# Side-chain replacements in a lysozyme minibinder

The target was a lysozyme from Pseudomonadota.

Target sequence: MMLVTPQQLIALYRCPIVRATAYAPFLDDAMWSEGIVTPARIRAFLAQIGHESARLAYVREIWGPTPAQRRYEGRRDLGNTEPGDGKRYLGRGLIQITGRANYQAATAALGEDFITYPGLLETPKWACLSAAGFWSSRDLNALADAGDFDAITQRVNGGQTGRAERIALHQAAAAVIA

Starting binder sequence: MKKVKNLAEFFNIDYVFKAFKNADADELLKVYKELLEWAEEIFRDILSPEELEEMAKELREVYEEYKKKKQ

Predicted starting complex, target first:
Amino acid sequence: MMLVTPQQLIALYRCPIVRATAYAPFLDDAMWSEGIVTPARIRAFLAQIGHESARLAYVREIWGPTPAQRRYEGRRDLGNTEPGDGKRYLGRGLIQITGRANYQAATAALGEDFITYPGLLETPKWACLSAAGFWSSRDLNALADAGDFDAITQRVNGGQTGRAERIALHQAAAAVIA
Amino acid sequence: MKKVKNLAEFFNIDYVFKAFKNADADELLKVYKELLEWAEEIFRDILSPEELEEMAKELREVYEEYKKKKQ
Repeated sequence: MMLVTPQQLIALYRCPIVRATAYAPFLDDAMWSEGIVTPARIRAFLAQIGHESARLAYVREIWGPTPAQRRYEGRRDLGNTEPGDGKRYLGRGLIQITGRANYQAATAALGEDFITYPGLLETPKWACLSAAGFWSSRDLNALADAGDFDAITQRVNGGQTGRAERIALHQAAAAVIA
Repeated sequence: MKKVKNLAEFFNIDYVFKAFKNADADELLKVYKELLEWAEEIFRDILSPEELEEMAKELREVYEEYKKKKQ
């Protein structure tokens, strides 16, 4: 049985039916693989990826570059130590995997070469698996169980950017995911 | 490079077309066009022009099989 259906994704996100249909099996597989299998965990996960992906519309950050994006180049905490790394390893996927180091971690965890082919993180399969993997790596199931959604936002965003929308999605998810 | 061409693996296109098995011909065409646009947006920076053409042919072949089921 699916943890989330295309109809539930449409109800929650108001996204196109083709997108919801393609994503639902991959979200189901990814959530099962990381124990995102209770209503509290599923609701919190879907709220956060919904905000990060603009409700499944965008899985690649829009490159200007902005001043913040210019700072990606050479950032050691991102592992962006080679020329061009800032743009090459920009945020991708449902939870915006950013930086060479995180792309390397995703490659090791998932067994697909995201260093050579960073754009694969934009595909439905790898966008879902990388988002669930990030969620698990940050122990977010425990925070979902505790009902501490603001703490989840802190670990996903590094702050509280978009808090109002994330909370609205979380509340909407309670009506859709039983 | 075979992994990057696999629309069935990365997009689950057979599952998507199955979900629209009862759609009329106009709706099925829209599904096909939306999938094609989406896949091309992702893969244009990954695949060569020849590989993109091959991917588009694969998607068209799956679409044509579902289109025939409506005849």

All structures and affinity changes here were computed, not measured in experiments.

## The first helix

Step 1 made the binder replacements F10S, F11Y and L35F, and predicted affinity decreased sharply. F10 had packed against target L120, T123, K125 and W126. Serine kept only the T123 packing and a backbone hydrogen bond to K125, while binder E9 lost its salt bridge to K125. Y11 and F35 retained their predecessors' contacts. Lost nonpolar surface may have mattered, but no replacement was isolated. The starting design remained the parent.

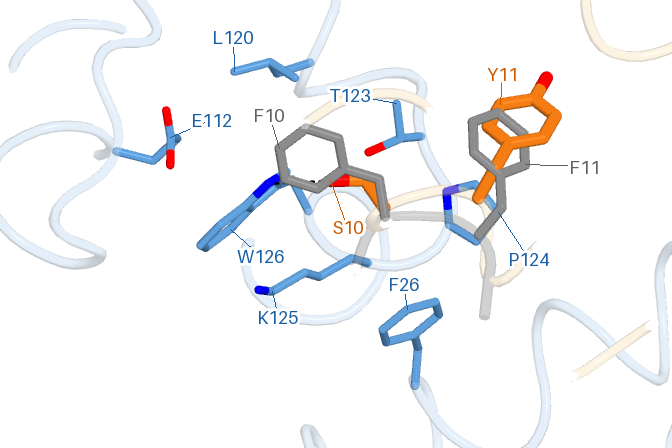
F10S and F11Y near target L120, T123, P124, K125 and W126, with old side chains gray, new ones orange and target residues blue. The close-ups each come from a single predicted structure, whose polar contacts are dashed; the text follows the consensus of the predictions, so the two can differ.

Step 2 combined F10V, Y15N and E34D, leaving predicted affinity about the same. Valine gave up target L120 and W126 but held T123, K125 and the backbone hydrogen bond. The shorter N15 only grazed target T21 and P25, as D34 did target V18. Evidently these positions could tolerate less bulk. The parent stood.

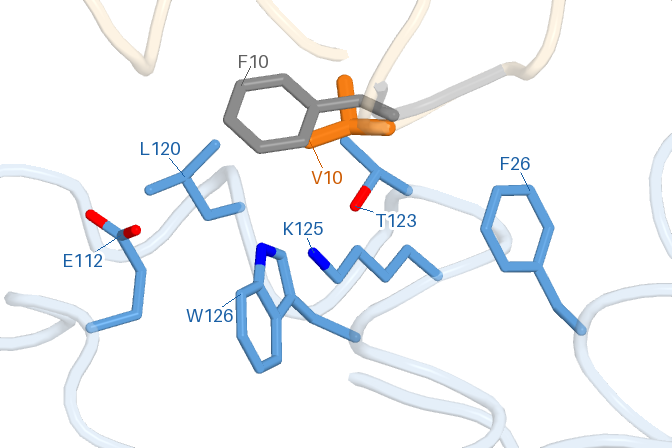
F10V near target L120, T123, K125 and W126.

With F10V, F11M and Y15N in step 3, predicted affinity again held steady. V10 and N15 behaved as before, and methionine, flexible and nonpolar, took over the ring's contact with target P124. Binder N12 gained a hydrogen bond to the backbone of target A22. Nothing was carried forward.

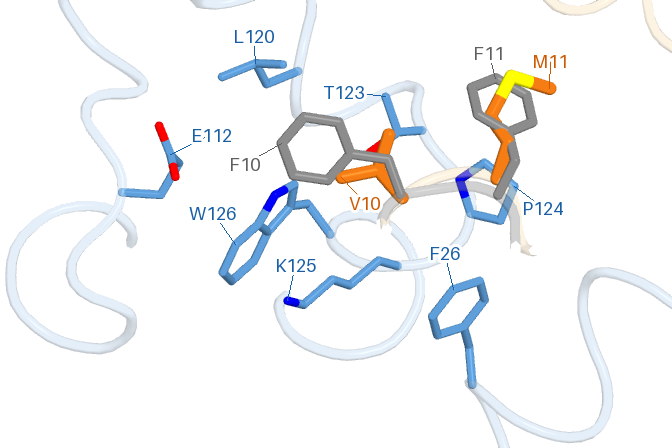
F10V and F11M near target T123, P124, K125 and W126.

K3R and F11M, in step 4, made no appreciable difference to predicted affinity. Neither lysine nor arginine at binder position 3 touched the target steadily. M11 again rested on target P124, suggesting that this contact needed no aromatic ring. The parent was kept.

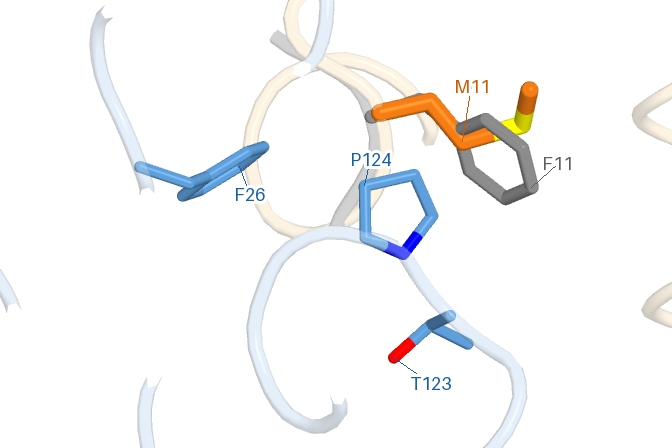
F11M near target F26, T123 and P124.

## The third helix and its neighbors

Step 5 introduced F43T and I46L, and predicted affinity was essentially unchanged. Threonine lost the ring's contact with target T123, which therefore seemed dispensable. Leucine covered target G119 and L120 just as its isomer had. Neither replacement was retained.

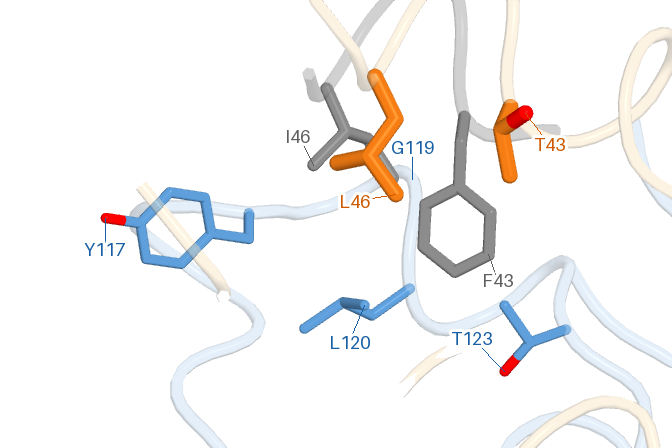
I46L and F43T near target Y117, G119, L120 and T123.

N12Q, V16H and I42Y followed in step 6, with a large decrease in predicted affinity. In the parent, these positions had met target F26, T21 and A22, and E122 and T123, respectively. The variant could not be placed reliably, so its contacts were unknown. All three side chains grew, making crowding a possible cause. The variant was dropped.

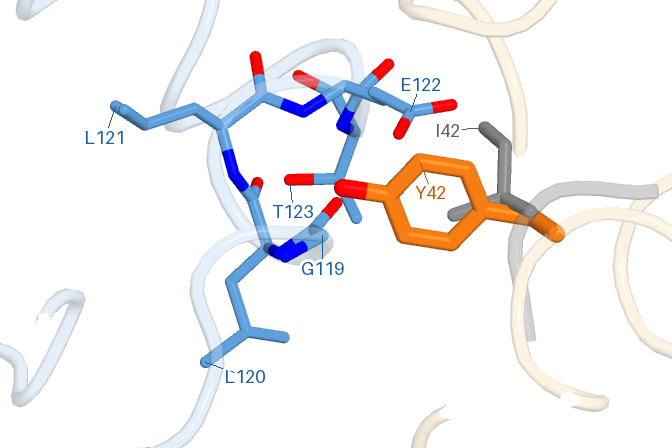
I42Y, laid onto the parent's pose, near target L120, E122 and T123.

Step 7 paired M1L with I42H, and predicted affinity decreased steeply. Binder position 1 had no steady target contact in either form, which pointed toward position 42. There, histidine kept target E122 but lost T123. A polar ring may have fitted poorly where a compact, branched side chain had sat. The parent stayed.

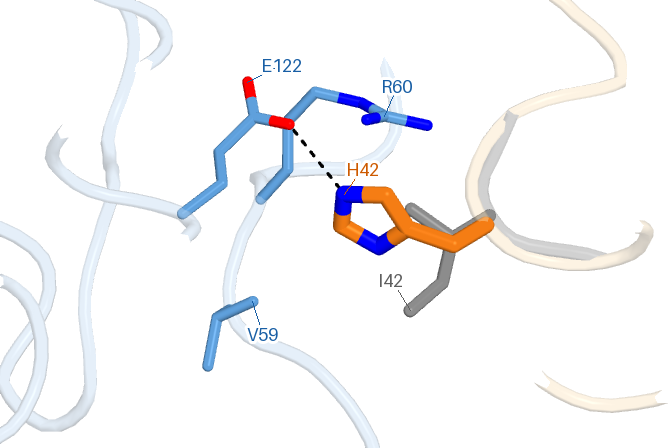
I42H near target V59, R60 and E122, with the old binder laid onto the new pose.

In step 8, L35Q, I42A and F43A brought a large decrease in predicted affinity and were discarded. The original side chains had covered target V18, E122 and T123, but no dependable arrangement emerged for the variant. Adding a polar amide and trimming two side chains to methyl groups plausibly weakened both the interface and the binder's own packing.

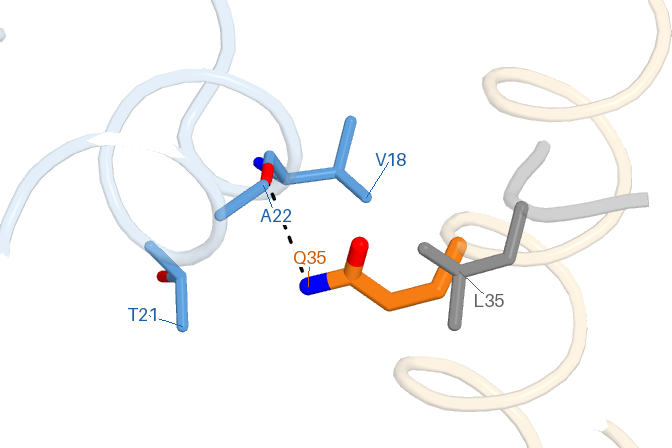
L35Q near target V18, T21 and A22.

## The surface around target A22 and P124

Step 9 tested F11W, Y15H and W38L; predicted affinity decreased greatly, and the parent remained. Binder W38 had spanned target R19, A22, Y23 and P124, a reach that leucine was unlikely to match. However, the enlarged position 11 also faced P124, and with the variant's placement uncertain, the effects could not be separated.

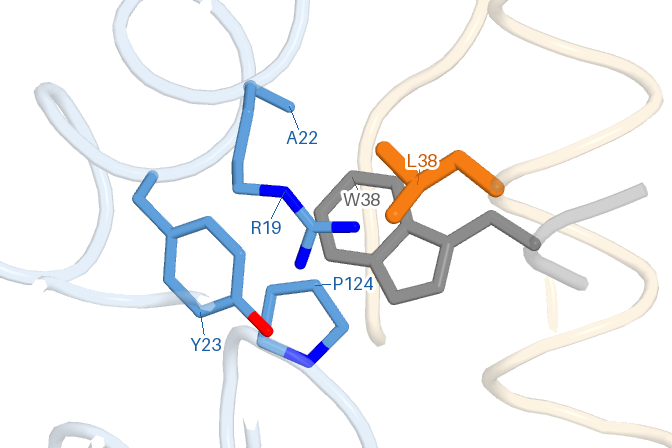
W38L near target R19, A22, Y23 and P124.

Predicted affinity also decreased sharply with F11R and F43I in step 10, and neither was kept. The two rings had touched target P124 and T123, respectively; the new contacts could not be established. Because position 43 had tolerated threonine, arginine was the likelier cause, bringing a positive charge to a nonpolar contact next to target K125.

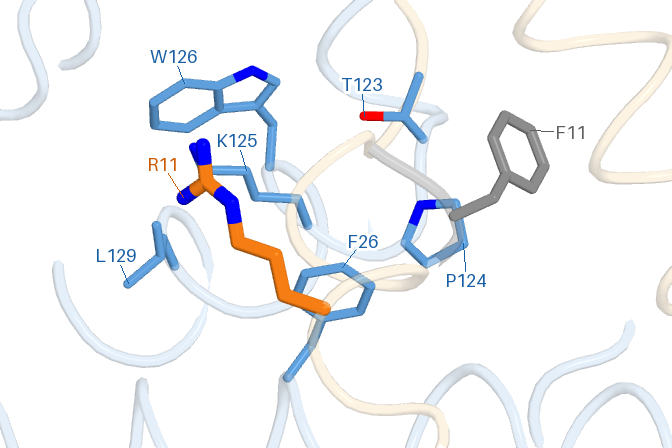
F11R, laid onto the parent's pose, near target F26, P124, K125 and W126.

Step 11 made N12I, Y15S and W38S, and the decrease in predicted affinity was again large. No trustworthy binding arrangement was found. The serines removed rings that had covered target T21 and P25 and the patch around Y23, while isoleucine removed the amide beside target F26. Since position 15 had accepted asparagine, the other two replacements were more suspect. The parent was unchanged.

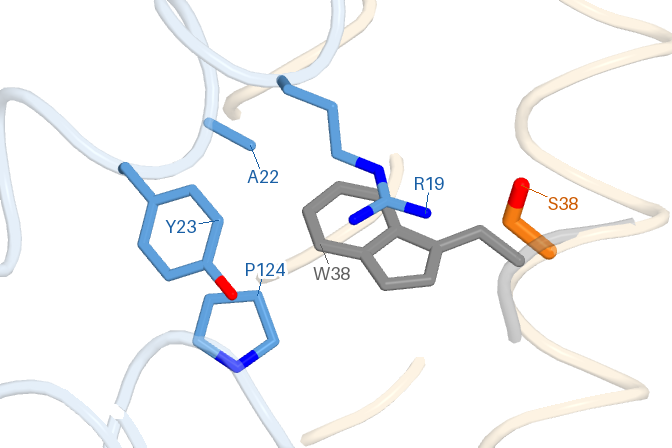
W38S, laid onto the parent's pose, near target R19, A22, Y23 and P124.

## The sides facing target E112 and I17

With N6K, F11M and V31I in step 12, predicted affinity increased, and this variant became the parent. Binder position 6, previously without a steady contact, now brushed the acidic target E112. M11 stayed on target P124 and I31 on target V18. Binder N12 hydrogen-bonded to the target A22 backbone, while binder E9 lost its salt bridge to K125. F11M had appeared in neutral variants, so the added charge, the larger I31 or the combination may have been responsible.

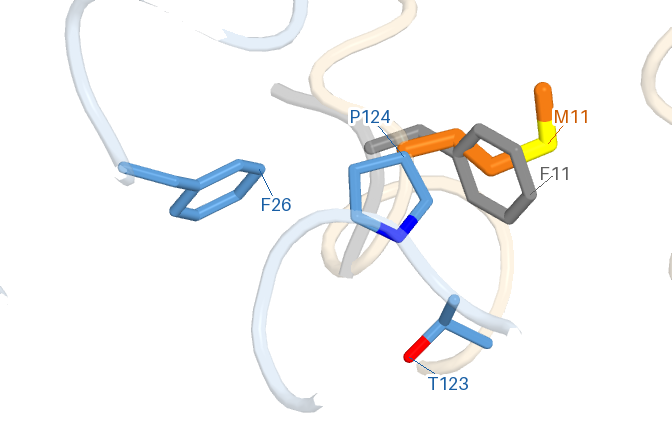
F11M near target F26, T123 and P124.

Step 13 added K6R and F20N, and predicted affinity increased. Arginine formed a salt bridge with target E112, which lysine had only approached. Asparagine barely reached target I17 and T21, where phenylalanine had packed, but binder I31 now met I17 and binder A19 met T21. The smaller residue may have let its neighbors settle closer, although neither replacement was tested alone. Both entered the parent.

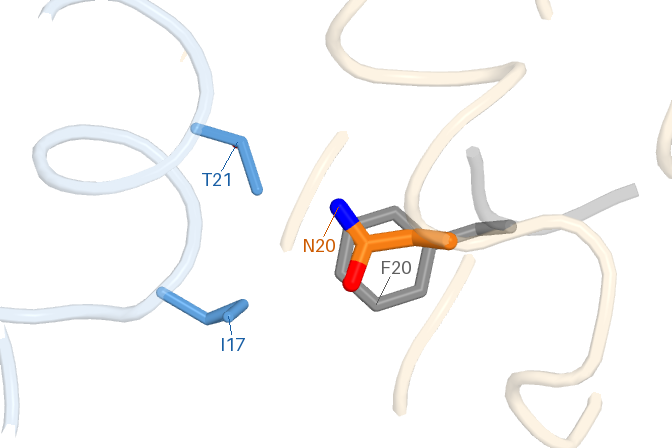
F20N near target I17 and T21.

## Contacts along the three helices

R6K, A8L and I42T in step 14 left predicted affinity roughly level and were not adopted. Lysine lost the salt bridge to target E112, so that bridge did not appear essential. Binder position 8 remained without steady contact. Threonine kept target E122 and lost T123, as histidine had in step 7. Losing T123 therefore did not explain that earlier decrease; threonine's compact, branched shape may have made the difference.

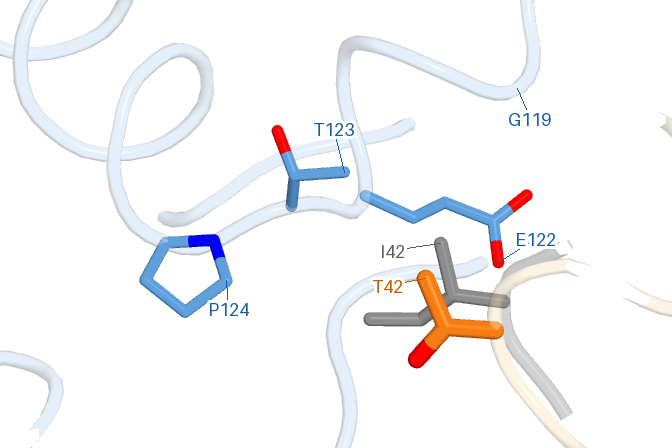
I42T near target G119, E122, T123 and P124.

Step 15 combined L7I, F10L and W38F, and predicted affinity decreased substantially. I7 lost a faint contact with target L120, L10 lost target E112 and L120, and F38 lost target A22. Position 10 had earlier tolerated the smaller valine, so reduced coverage at position 38 was a plausible, unproven cause. The parent was retained.

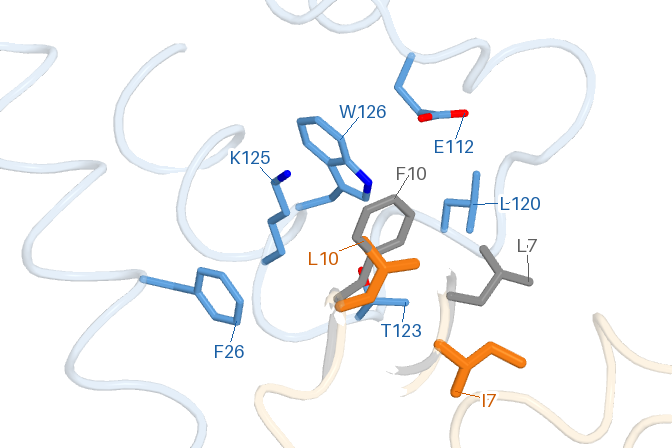
F10L and L7I near target E112, L120, T123, K125 and W126.

For N20Y, W38Y and F43S in step 16, predicted affinity decreased. Y20 packed on target I17 and T21 and hydrogen-bonded to T21, but the contacts of binder I31 and A19 with those residues disappeared. Y38 lost target A22 and Y23, and S43 lost target T123. Binder E41 gained a salt bridge to target R19, while binder D45 came near the like-charged target E122. The gains apparently did not offset the losses, and the parent stood.

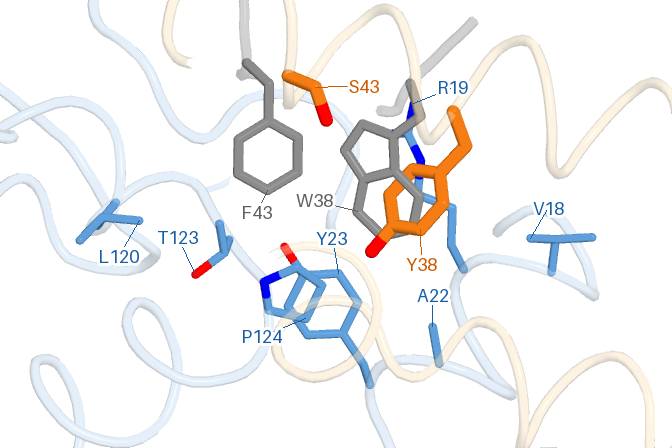
W38Y and F43S near target R19, A22, Y23, T123 and P124.

## The complete interface

The best design came from step 13 and carried N6R, F11M, F20N and V31I relative to the start, with increased predicted affinity and a confidently modelled interface.

Final binder sequence: MKKVKRLAEFMNIDYVFKANKNADADELLKIYKELLEWAEEIFRDILSPEELEEMAKELREVYEEYKKKKQ

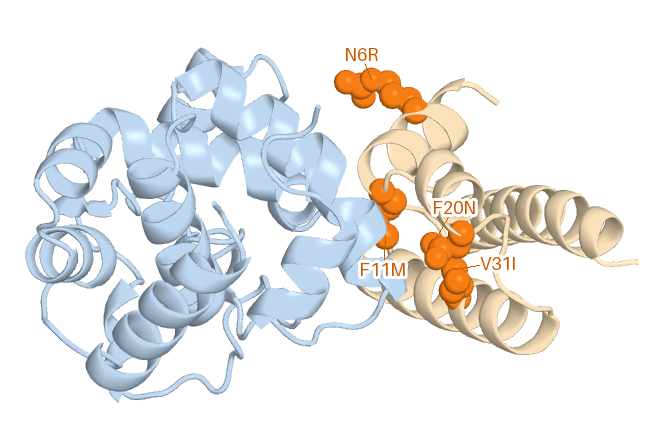
The whole final complex, with the target pale blue, the binder pale orange and side chains that differ from the start as orange spheres.

The predictions favored tryptophan at binder position 38, spanning target R19, A22, Y23 and P124. Every variant that replaced it had decreased predicted affinity, though each carried other replacements. Position 42 suited compact, branched isoleucine or threonine beside target E122, and position 11 suited methionine or phenylalanine on target P124. Position 10 accepted phenylalanine or valine, with its backbone bonded to target K125.

Binder N12 and V16 near target A22, and L35 on target V18, were best left alone on the limited evidence. Positions 15, 34, 43 and 46 allowed some variation. A positive residue at 6 facing target E112, isoleucine at 31 and asparagine at 20 accompanied the predicted gains, without individual credit.

The predictions argued against smaller residues at 38, rings at 42, a positive charge or larger ring at 11, and stripping several nonpolar side chains from the third helix at once.